Biochemist: The target is a plasmid stabilization protein from an unclassified Novosphingobium, possibly just one domain of it: MHEVRISRQAQADLEEIQLRSLTEFGAPTTRAFMAGFDDIFARLKMYPLVGRVRPEYGRNVRSCLRAPYLVLYRFEADIVSIQRILHSSRRTEPLGKGEP

The starting antibody Fv is: VH: EVQLQESGPSLVKPSQTLSLTCSVTGDSVNLHTWSWIRKFPGNKLEYMGYISHKGEKKYHPSLKSRISITRDTSKNQYYLQLNSVTTEDTATYYCASLFIGVWGAGTTVTVSS VL: DIVLTQSPATLSVTPGDSVSLSCRASQSILDFLHWYQQKSHESPRLLIKYASERVSGIPSRFSGSGSGTDFTLSINSVETEDFGMYFCQQGYKLPYTFGGGTKLEIK

Predicted starting complex, target first:
């Protein structure tokens, strides 16, 4: 089992997803949808290399899909660092600095 | 850690505008949804409204005609403006982010002649 | 607006007692009920989210239960640091609303 850390920017991404979903779909749908991200984090805790390699986002970046969102993470020094959670329709931009 | 601190006047006259500032430290005001909540005498709490990290605003319907919530990224602050106050607006005002569970300690505002 | 009714208004207990605080919603809010503690002159502190999920760092003597309209916050073996105000908040529908609170005080 590996440690999973969620960066401050990824926490903000989750908050915005939650707020937008609550406004558009209501609380029950939102709760179920947000739980899918927890499932991804639990999977990465066991299998950190399962994500697709994404060199266009930067060194050591991988992704997991929770449609329509892409969970971007790095796996370094036995730590999974969740960097961003972006809508898949956004243009590809390299991640800047990862948060420790 | 994220910390919130309210500031503003402790006394406002009826019919004036109440203006409060929330100073945010430990994170950017651009990264969360920020709310104002007030507690009346007698411990009743009222959710006043929010501004999201993308700048979307939503207000309690009973306040919609006289409330404004704004932010200033360069100062890392967000603000409450409540127009045309009456004695019924006397309360302790809190800034908060309910999604991360962080509140300020509150500032008490009395509306009186 | 969804009305949350807390009872009792005051609980007087001795440290070591176990207590239950009630929050009742005017309509079903599923499990979208959160519990806060507020001590004098302090910021509110989130204890329990989604009726039963303890927030990281909250002692295991705190637990929450319920769904729909009836919710309970339980404190097993009250400690002296636990005295203060407890209120519930619904996150089901905007505007969010709060209960009137239960004061937990030393007997």
């Amino acid at each position: 089992m590996h440690e999973v850390r969620i960066s401050r920017q990824a926490q903000a991404d989750l908050e915005e997803i939650q707020l937008r979903s609550l406004t558009e779909f209501g609380a029950p749908t939102t709760r179920a949808f947000m739980a899918g991200f927890d499932d991804i984090f639990a999977r990465l805790k066991m299998y950190p290399l399962v994500g697709r390699v994404r060199p266009e986002y930067g060194r050591n970046v991988r992704s997991c899909l929770r449609a329509p969102y892409l969970v971007l993470y790095r796996f370094e020094a036995d730590i999974v660092s969740i960097q961003r959670i972006l809508h898949s329709s956004r243009r590809t931009e390299p991640l800047g600095k990862g948060e420790p | 850690e994220v910390q919130l601190q309210e500031s503003g006047p402790s006394l406002v006259k009826p019919s004036q505008t109440l203006s409060l500032t929330c100073s945010v430290t430990g994170d950017s005001v651009n990264l969360h949804t920020w709310s104002w909540i007030r507690k009346f005498p007698g411990n009743k709490l009222e959710y006043m409204g929010y501004i999201s990290h993308k700048g979307e605003k939503k207000y309690h319907p009973s306040l919609k005609s006289r409330i404004s919530i704004t932010r200033d990224t360069s100062k890392n602050q967000y603000y409450l403006q409540l127009n045309s106050v009456t004695t019924e607006d006397t309360a302790t005002y809190y800034c908060a982010s309910l999604f991360i569970g962080v509140w300020g300690a509150g500032t008490t505002v009395t509306v009186s002649s | 607006d969804i009305v949350l009714t807390q009872s009792p208004a005051t609980l007087s207990v001795t440290p070591g007692d176990s207590v239950s605080l009630s929050c009742r919603a005017s309509q079903s809010i599923l499990d979208f009920l959160h519990w806060y503690q507020q001590k004098s002159h302090e910021s509110p502190r989130l204890l329990i989210k989604y009726a039963s999920e303890r927030v990281s760092g909250i002692p295991s003597r705190f637990s929450g239960s319920g769904s729909g309209t009836d919710f309970t916050l339980s404190i097993n073996s009250v400690e002296t640091e636990d005295f203060g105000m407890y209120f519930c908040q619904q996150g089901y529908k905007l505007p969010y609303t709060f209960g009137g609170g239960t004061k937990l005080e030393i007997k």

Structural biologist: All the structures and changes in binding we discuss are computed, and none is measured.

Biochemist: With each chain numbered sequentially, what does heavy-chain Glu56Arg + light-chain Gly91Glu do?

Structural biologist: It is predicted to be beneficial. Heavy-chain Glu56, in CDR-H2, has no steady target contact, whereas arginine forms a salt bridge with target Glu16. In CDR-L3, Gly91 only grazes target Ala27, but glutamate hydrogen-bonds to target Gln18. Heavy-chain Ser52 and His53 also gain hydrogen bonds, while some packing is lost elsewhere. A positive charge plausibly suits this acidic patch, though either replacement could contribute. This mutant becomes the parent.

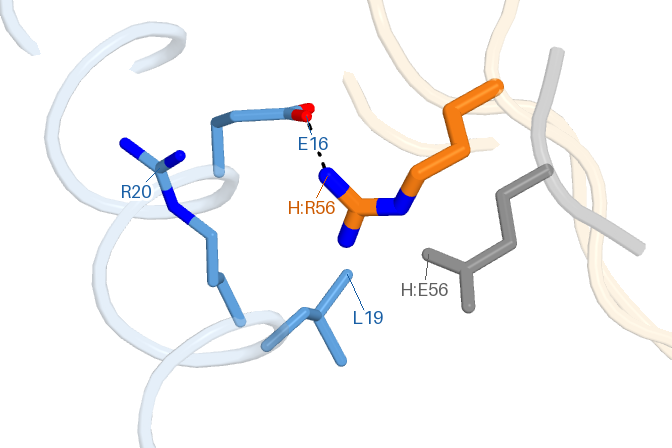
Heavy-chain Glu56Arg near target Glu16, Leu19 and Arg20, with the old side chain gray, the new one orange and target residues blue. In every panel, a dashed line is a polar contact in that particular model; some don't hold up in repeat predictions, and the text doesn't count them.

Biochemist: How does heavy-chain Lys54Arg + light-chain Phe32Trp compare with that parent?

Structural biologist: It is predicted to destabilize the complex greatly, and no reliable pose emerges. In the parent, heavy-chain Lys54 lies against target Glu16 but near the like-charged target Arg90, and arginine keeps that charge. Light-chain Phe32, in CDR-L1, rests on target Ala27, Pro28 and Arg31, where tryptophan may fit poorly.

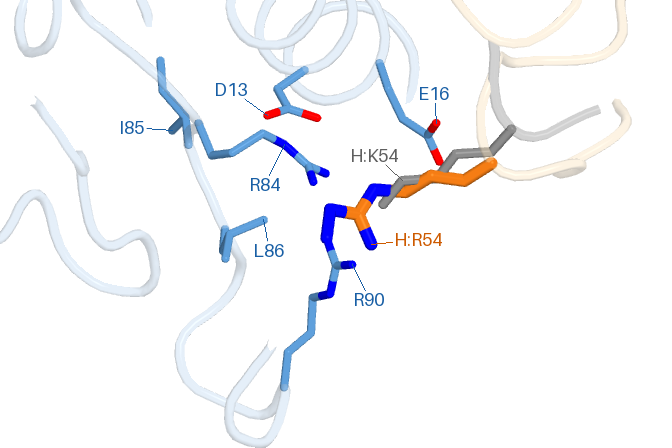
Heavy-chain Lys54Arg with target Asp13, Glu16 and Arg90 among the surrounding residues.

Biochemist: What about heavy-chain Tyr50Ser + light-chain Tyr92Phe?

Structural biologist: The prediction is strongly deleterious. Heavy-chain Tyr50 normally covers target Leu19, and light-chain Tyr92 sits against target Ala27 and Pro28. Serine gives up a whole ring and phenylalanine only a hydroxyl, so I suspect the former, but the mutant's pose is too uncertain to tell.

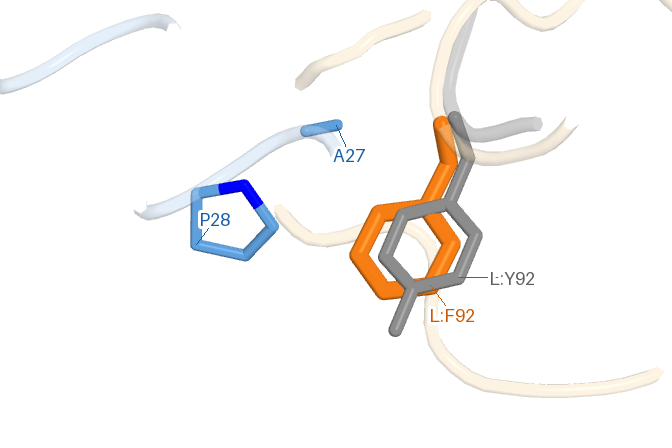
Light-chain Tyr92Phe beside target Ala27 and Pro28.

Biochemist: And heavy-chain Gly26Phe + Phe99Tyr?

Structural biologist: That pair is predicted to be deleterious, with no trustworthy placement on the target. Gly26, in CDR-H1, just brushes target Arg8, while Phe99, in CDR-H3, nestles against target Glu15, Gln18 and Leu19. An added hydroxyl might be awkward to bury there, or losing glycine might strain its loop.

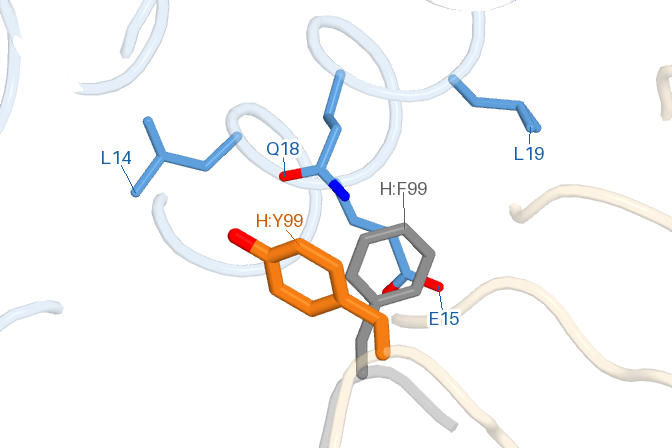
Heavy-chain Phe99Tyr with target Leu14, Glu15, Gln18 and Leu19.

Biochemist: What happens with heavy-chain Phe99Ile + light-chain Phe32Ser?

Structural biologist: A large destabilization is predicted. The antibody loses the ring beside target Leu19 and the ring over target Pro28 together. Branched isoleucine and small, polar serine presumably cannot supply the same flat surfaces, although the new contacts cannot be modelled with confidence.

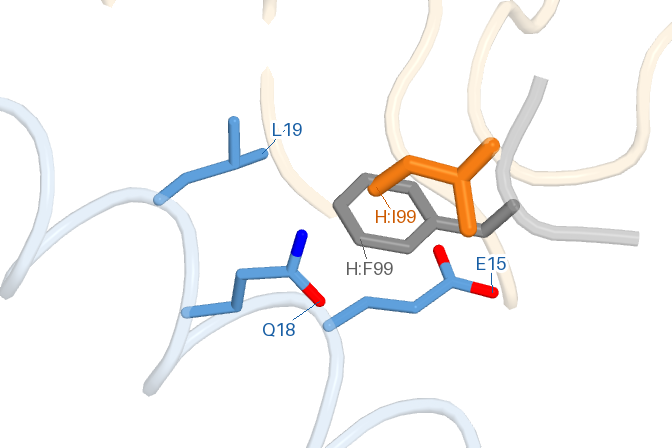
Heavy-chain Phe99Ile facing target Glu15, Gln18 and Leu19.

Biochemist: Take heavy-chain Thr33Ser + light-chain Tyr92Leu.

Structural biologist: This is expected to be highly deleterious, and its binding geometry is unresolved. Heavy-chain Thr33 hydrogen-bonds to target Glu15, including through the backbone, and touches target Leu19. Serine keeps the hydroxyl but lacks the methyl that may provide that packing. Meanwhile, leucine removes the light-chain ring next to target Ala27 and Pro28.

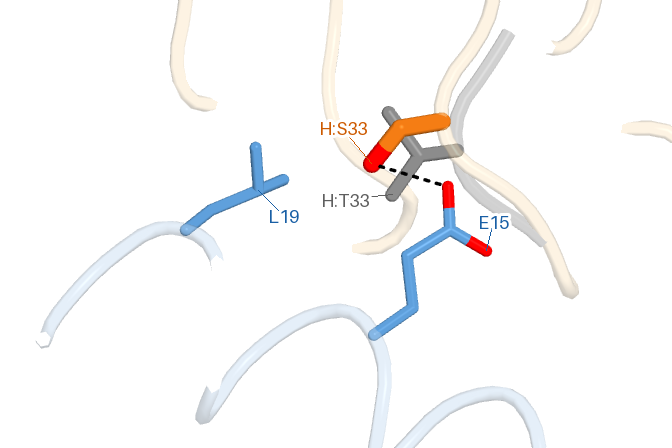
Heavy-chain Thr33Ser near target Glu15 and Leu19.

Biochemist: How does heavy-chain Leu31Phe + Ser52Trp fare?

Structural biologist: It is predicted to destabilize the complex severely. In the parent, Leu31 leans on target Arg8 and Gln9, and Ser52 hydrogen-bonds to target Glu16. Tryptophan trades that small hydroxyl for a bulky ring system, so crowding is a reasonable guess, but there is no dependable pose to check it against.

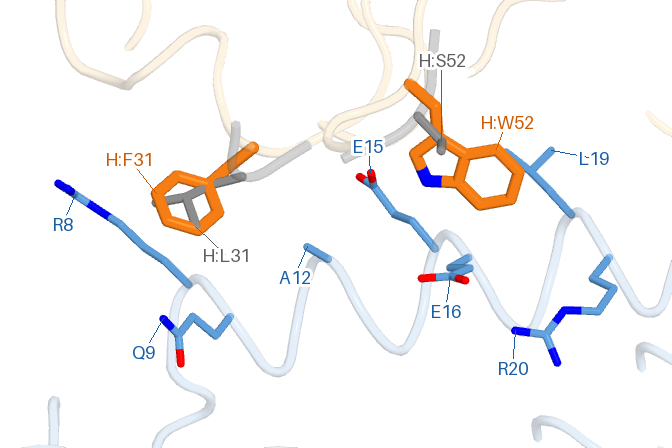
Heavy-chain Leu31Phe + Ser52Trp along the target stretch that includes Arg8, Gln9, Glu16 and Leu19.

Biochemist: What of heavy-chain His32Ser + His53Ser?

Structural biologist: It is predicted to be strongly beneficial. Ser32 preserves the histidine's hydrogen bond to target Glu15. His53 contacts target Ala12, Asp13 and Glu16, whereas Ser53 concentrates on Glu16, with hydrogen bonds that include a backbone one. Heavy-chain Leu31 and Lys54 gain backbone hydrogen bonds to target Arg8 and Glu16, respectively.

Some contacts go, including the bond from light-chain Glu91 to target Gln18 and the packing on target Gln9 and Leu22. My inference is that smaller side chains let the loops settle closer to the helix. Both serines join the parent.

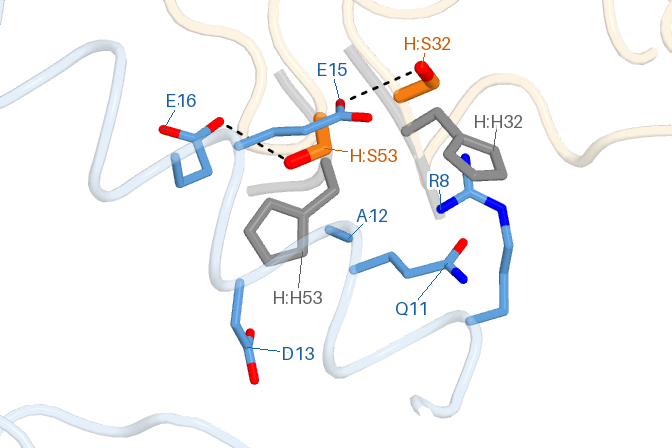
Heavy-chain His32Ser + His53Ser with target Arg8, Ala12, Asp13, Glu15 and Glu16.

Biochemist: From there, what does heavy-chain Ser52Tyr + Arg56Val do?

Structural biologist: The pair is predicted to be very deleterious, leaving no convincing model of the complex. Both original residues engage target Glu16, Ser52 by a hydrogen bond and Arg56 by a salt bridge. Valine can make neither interaction, and tyrosine probably holds its hydroxyl too far out to stand in for serine.

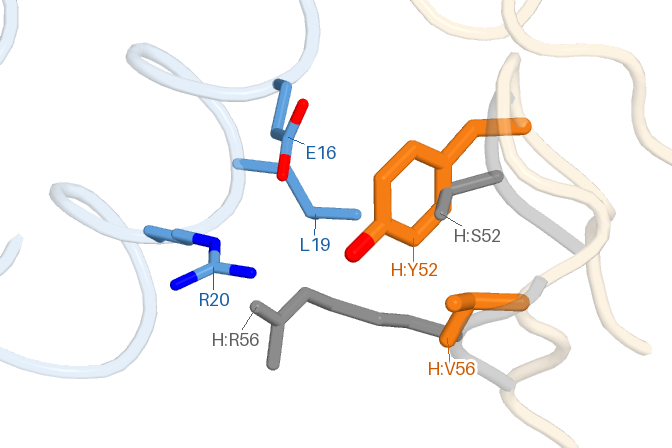
Heavy-chain Ser52Tyr + Arg56Val around target Glu16, Leu19 and Arg20.

Biochemist: And heavy-chain Arg56Glu + light-chain Asp31Trp?

Structural biologist: These are predicted to destabilize the complex substantially. Restoring heavy-chain Glu56 turns the salt bridge with target Glu16 into a meeting of negative charges. Light-chain Asp31 loses its salt bridge with target Arg31, which tryptophan hardly reaches. Heavy-chain Thr33 also slips off target Leu19. The broken charge pairs are the likeliest cause, though their shares cannot be separated.

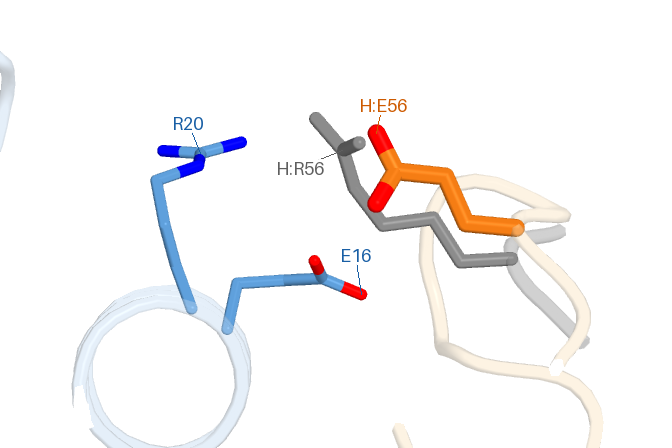
Heavy-chain Arg56Glu beside target Glu16 and Arg20.

Biochemist: What is the prediction for heavy-chain Ser32Glu + Thr33Leu?

Structural biologist: Strongly deleterious, with the docking left uncertain. In the parent, both positions hydrogen-bond to target Glu15, Thr33 through the backbone, and Thr33 also meets target Leu19. Glutamate would bring a negative charge up to another, and leucine may be too large for the threonine's place.

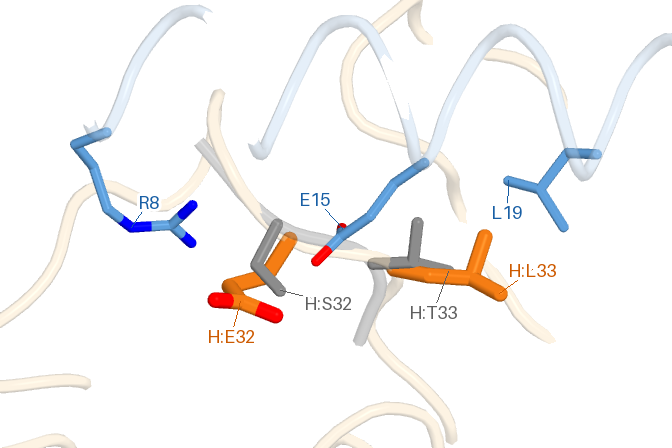
Heavy-chain Ser32Glu + Thr33Leu laid onto the parent's pose, with target Arg8, Glu15 and Leu19.

Biochemist: How about heavy-chain Ser32Lys + Phe99His?

Structural biologist: A large destabilization is predicted here too. Despite its complementary charge, Lys32 loses the serine's hydrogen bond and scarcely contacts target Glu15. His99 only skims that residue, abandoning the phenylalanine's packing on target Gln18 and Leu19. The backbone bond from heavy-chain Leu31 to target Arg8 also disappears. An opposite charge apparently helps little if the side chain cannot be positioned to use it.

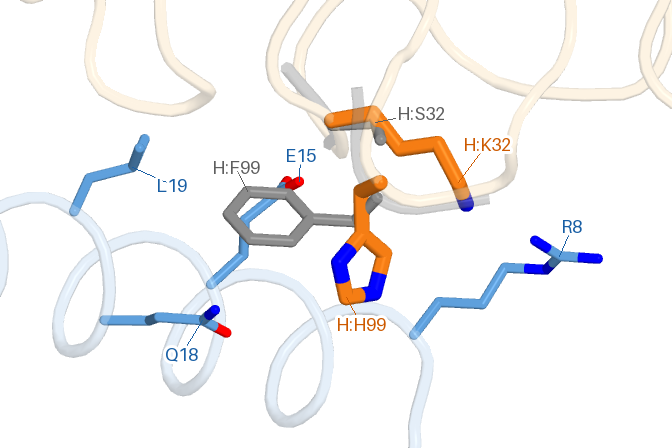
Heavy-chain Ser32Lys + Phe99His with target Arg8, Glu15, Gln18 and Leu19.

Biochemist: What does heavy-chain Lys54Ser + Lys58Leu give?

Structural biologist: It is predicted to stabilize the complex. Ser54 keeps the lysine's backbone hydrogen bond and packing with target Glu16, adds another hydrogen bond to it, and removes the positive charge near target Arg90. Position 58 barely reaches target Thr23 with either side chain. The contacts point to Ser54, without isolating it. Although heavy-chain Arg56 now lies near the like-charged target Arg20, this mutant becomes the parent.

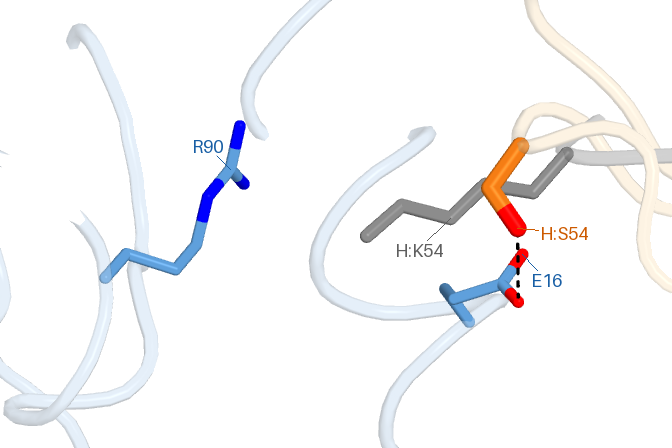
Heavy-chain Lys54Ser with target Glu16 and Arg90.

Biochemist: On that background, what about heavy-chain Phe99Trp + light-chain Leu30Glu?

Structural biologist: It is predicted to be markedly deleterious. Heavy-chain Trp99 still meets target Glu15 and Gln18 but loses Leu19. Light-chain Glu30 remains against target Pro28, putting a charge where leucine offers a nonpolar surface. Heavy-chain Ser32 and Thr33 gain hydrogen bonds to target Glu15, which seemingly do not make up for the poorer hydrophobic contact.

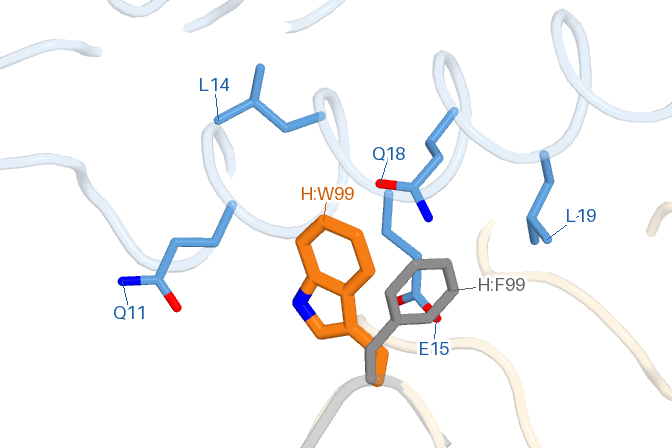
Heavy-chain Phe99Trp among target Gln11, Leu14, Glu15, Gln18 and Leu19.

Biochemist: And heavy-chain Ser28Leu + Phe99Trp?

Structural biologist: That is predicted to be deleterious, though less so. Neither Ser28 nor Leu28 makes a lasting target contact. Trp99 picks up target Leu14 and keeps Glu15 and Gln18, but again leaves Leu19. That loss, shared by both Trp99 mutants, suggests phenylalanine fits better, and light-chain Leu30Glu may have added to the earlier penalty.

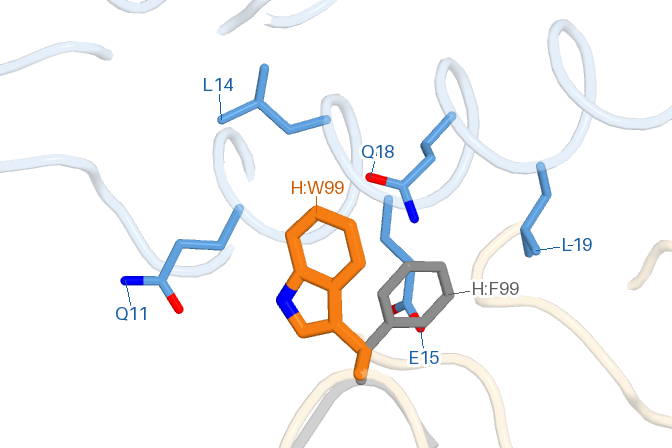
Heavy-chain Phe99Trp with target Leu14, Glu15, Gln18 and Leu19.

Biochemist: How does heavy-chain Ser52Asn + light-chain Tyr96Met compare?

Structural biologist: The complex is predicted to be greatly destabilized. Heavy-chain Asn52 loses the serine's hydrogen bond and only grazes target Glu16 and Leu19. Its neighbours suffer too: Ser54 loses its backbone bond and packing with target Glu16, and Arg56 its salt bridge. Light-chain Met96 hardly touches target Leu22, which the tyrosine lies against. Even a modest enlargement at heavy-chain position 52 may upset the whole cluster.

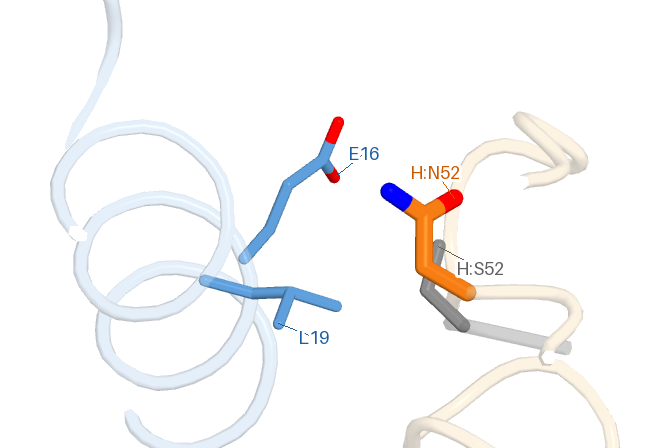
Heavy-chain Ser52Asn next to target Glu16 and Leu19.

Biochemist: What happens with heavy-chain Tyr50Trp + light-chain Phe32Ile?

Structural biologist: This mutant is predicted to destabilize the complex. Heavy-chain Trp50 maintains the packing on target Leu19, but light-chain Ile32 retains only target Ala27, losing Pro28 and Arg31. Light-chain Tyr50 comes to rest on target Arg31, apparently without compensating. The contacts make the missing phenylalanine ring the more likely cause.

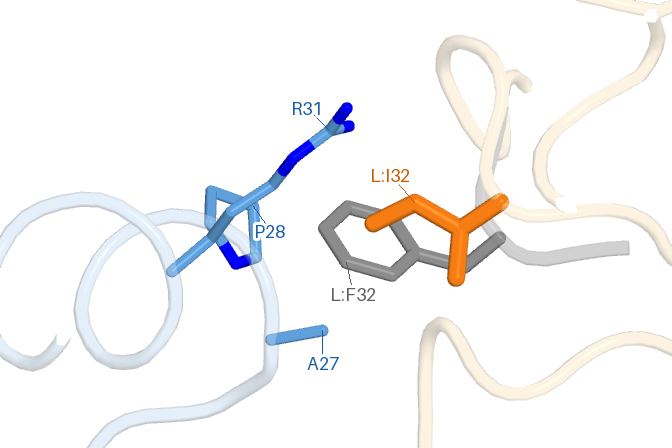
Light-chain Phe32Ile with target Ala27, Pro28 and Arg31.

Biochemist: And heavy-chain Leu58Phe + light-chain Phe32Val?

Structural biologist: A strongly deleterious effect is predicted. Heavy-chain Phe58 loses even the leucine's faint contact with target Thr23. Light-chain Val32 keeps target Arg31 but gives up Ala27 and Pro28. Like isoleucine, it seems unable to span the patch that phenylalanine covers.

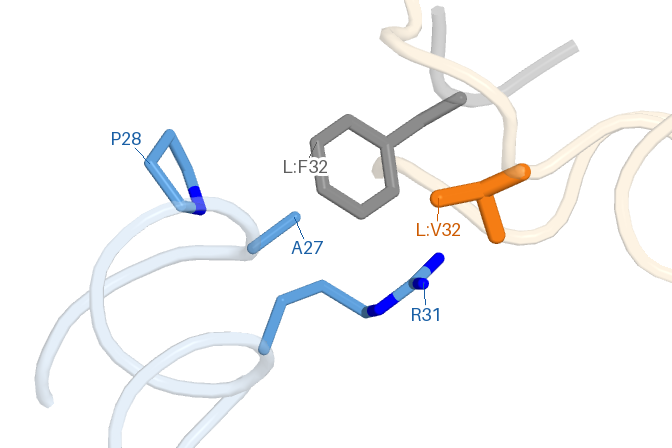
Light-chain Phe32Val against target Ala27, Pro28 and Arg31.

Biochemist: Which design comes out best overall?

Structural biologist: The one carrying heavy-chain His32Ser + His53Ser + Lys54Ser + Glu56Arg + Lys58Leu and light-chain Gly91Glu. It is predicted to bind far better than the starting antibody, with moderate confidence in the modelled interface.

Its sequence is: VH: EVQLQESGPSLVKPSQTLSLTCSVTGDSVNLSTWSWIRKFPGNKLEYMGYISSSGRKLYHPSLKSRISITRDTSKNQYYLQLNSVTTEDTATYYCASLFIGVWGAGTTVTVSS VL: DIVLTQSPATLSVTPGDSVSLSCRASQSILDFLHWYQQKSHESPRLLIKYASERVSGIPSRFSGSGSGTDFTLSINSVETEDFGMYFCQQEYKLPYTFGGGTKLEIK

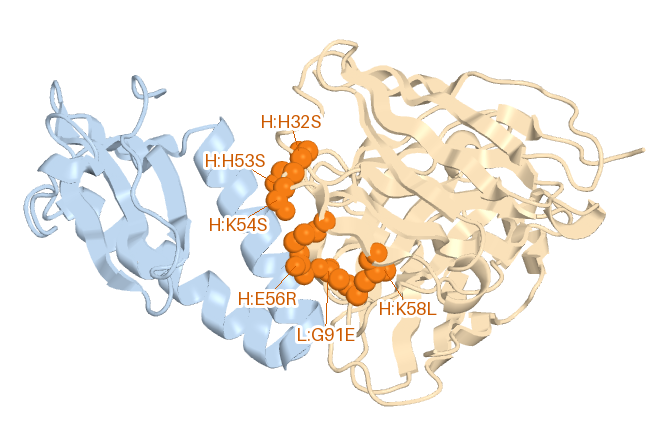
The whole final complex, with the target pale blue, the antibody pale orange and the side chains that differ from the start as orange spheres.

Biochemist: So what does this target want from a binder?

Structural biologist: The predictions favor small hydrogen-bonding side chains around the acidic part of its helical surface. Heavy-chain Ser52, Ser53 and Ser54 converge on target Glu16, with Arg56 supplying the opposite charge. Heavy-chain Ser32 and Thr33 suit the area by target Glu15, although those hydrogen bonds come and go between models. The target's Arg8 and Arg31 pair with heavy-chain Asp27 and light-chain Asp31, respectively.

Elsewhere they favor well-fitted nonpolar contacts. Heavy-chain Thr33, Tyr50 and Phe99 gather on target Leu19, and heavy-chain Leu31 lies on target Arg8 and Ala12. Light-chain Leu30, Phe32 and Tyr92 surround target Pro28, while light-chain Tyr96 covers target Leu22.

Because the replacements come in pairs, individual assignments remain inferences. Still, the predictions argue against enlarging heavy-chain Ser32 or Ser52, placing an acid at heavy-chain position 56, or keeping a positive charge at heavy-chain position 54, near target Arg90. They also favor leaving heavy-chain Phe99 and light-chain Phe32 alone, since every mutant that changes either, to something larger or smaller, is predicted to destabilize the complex.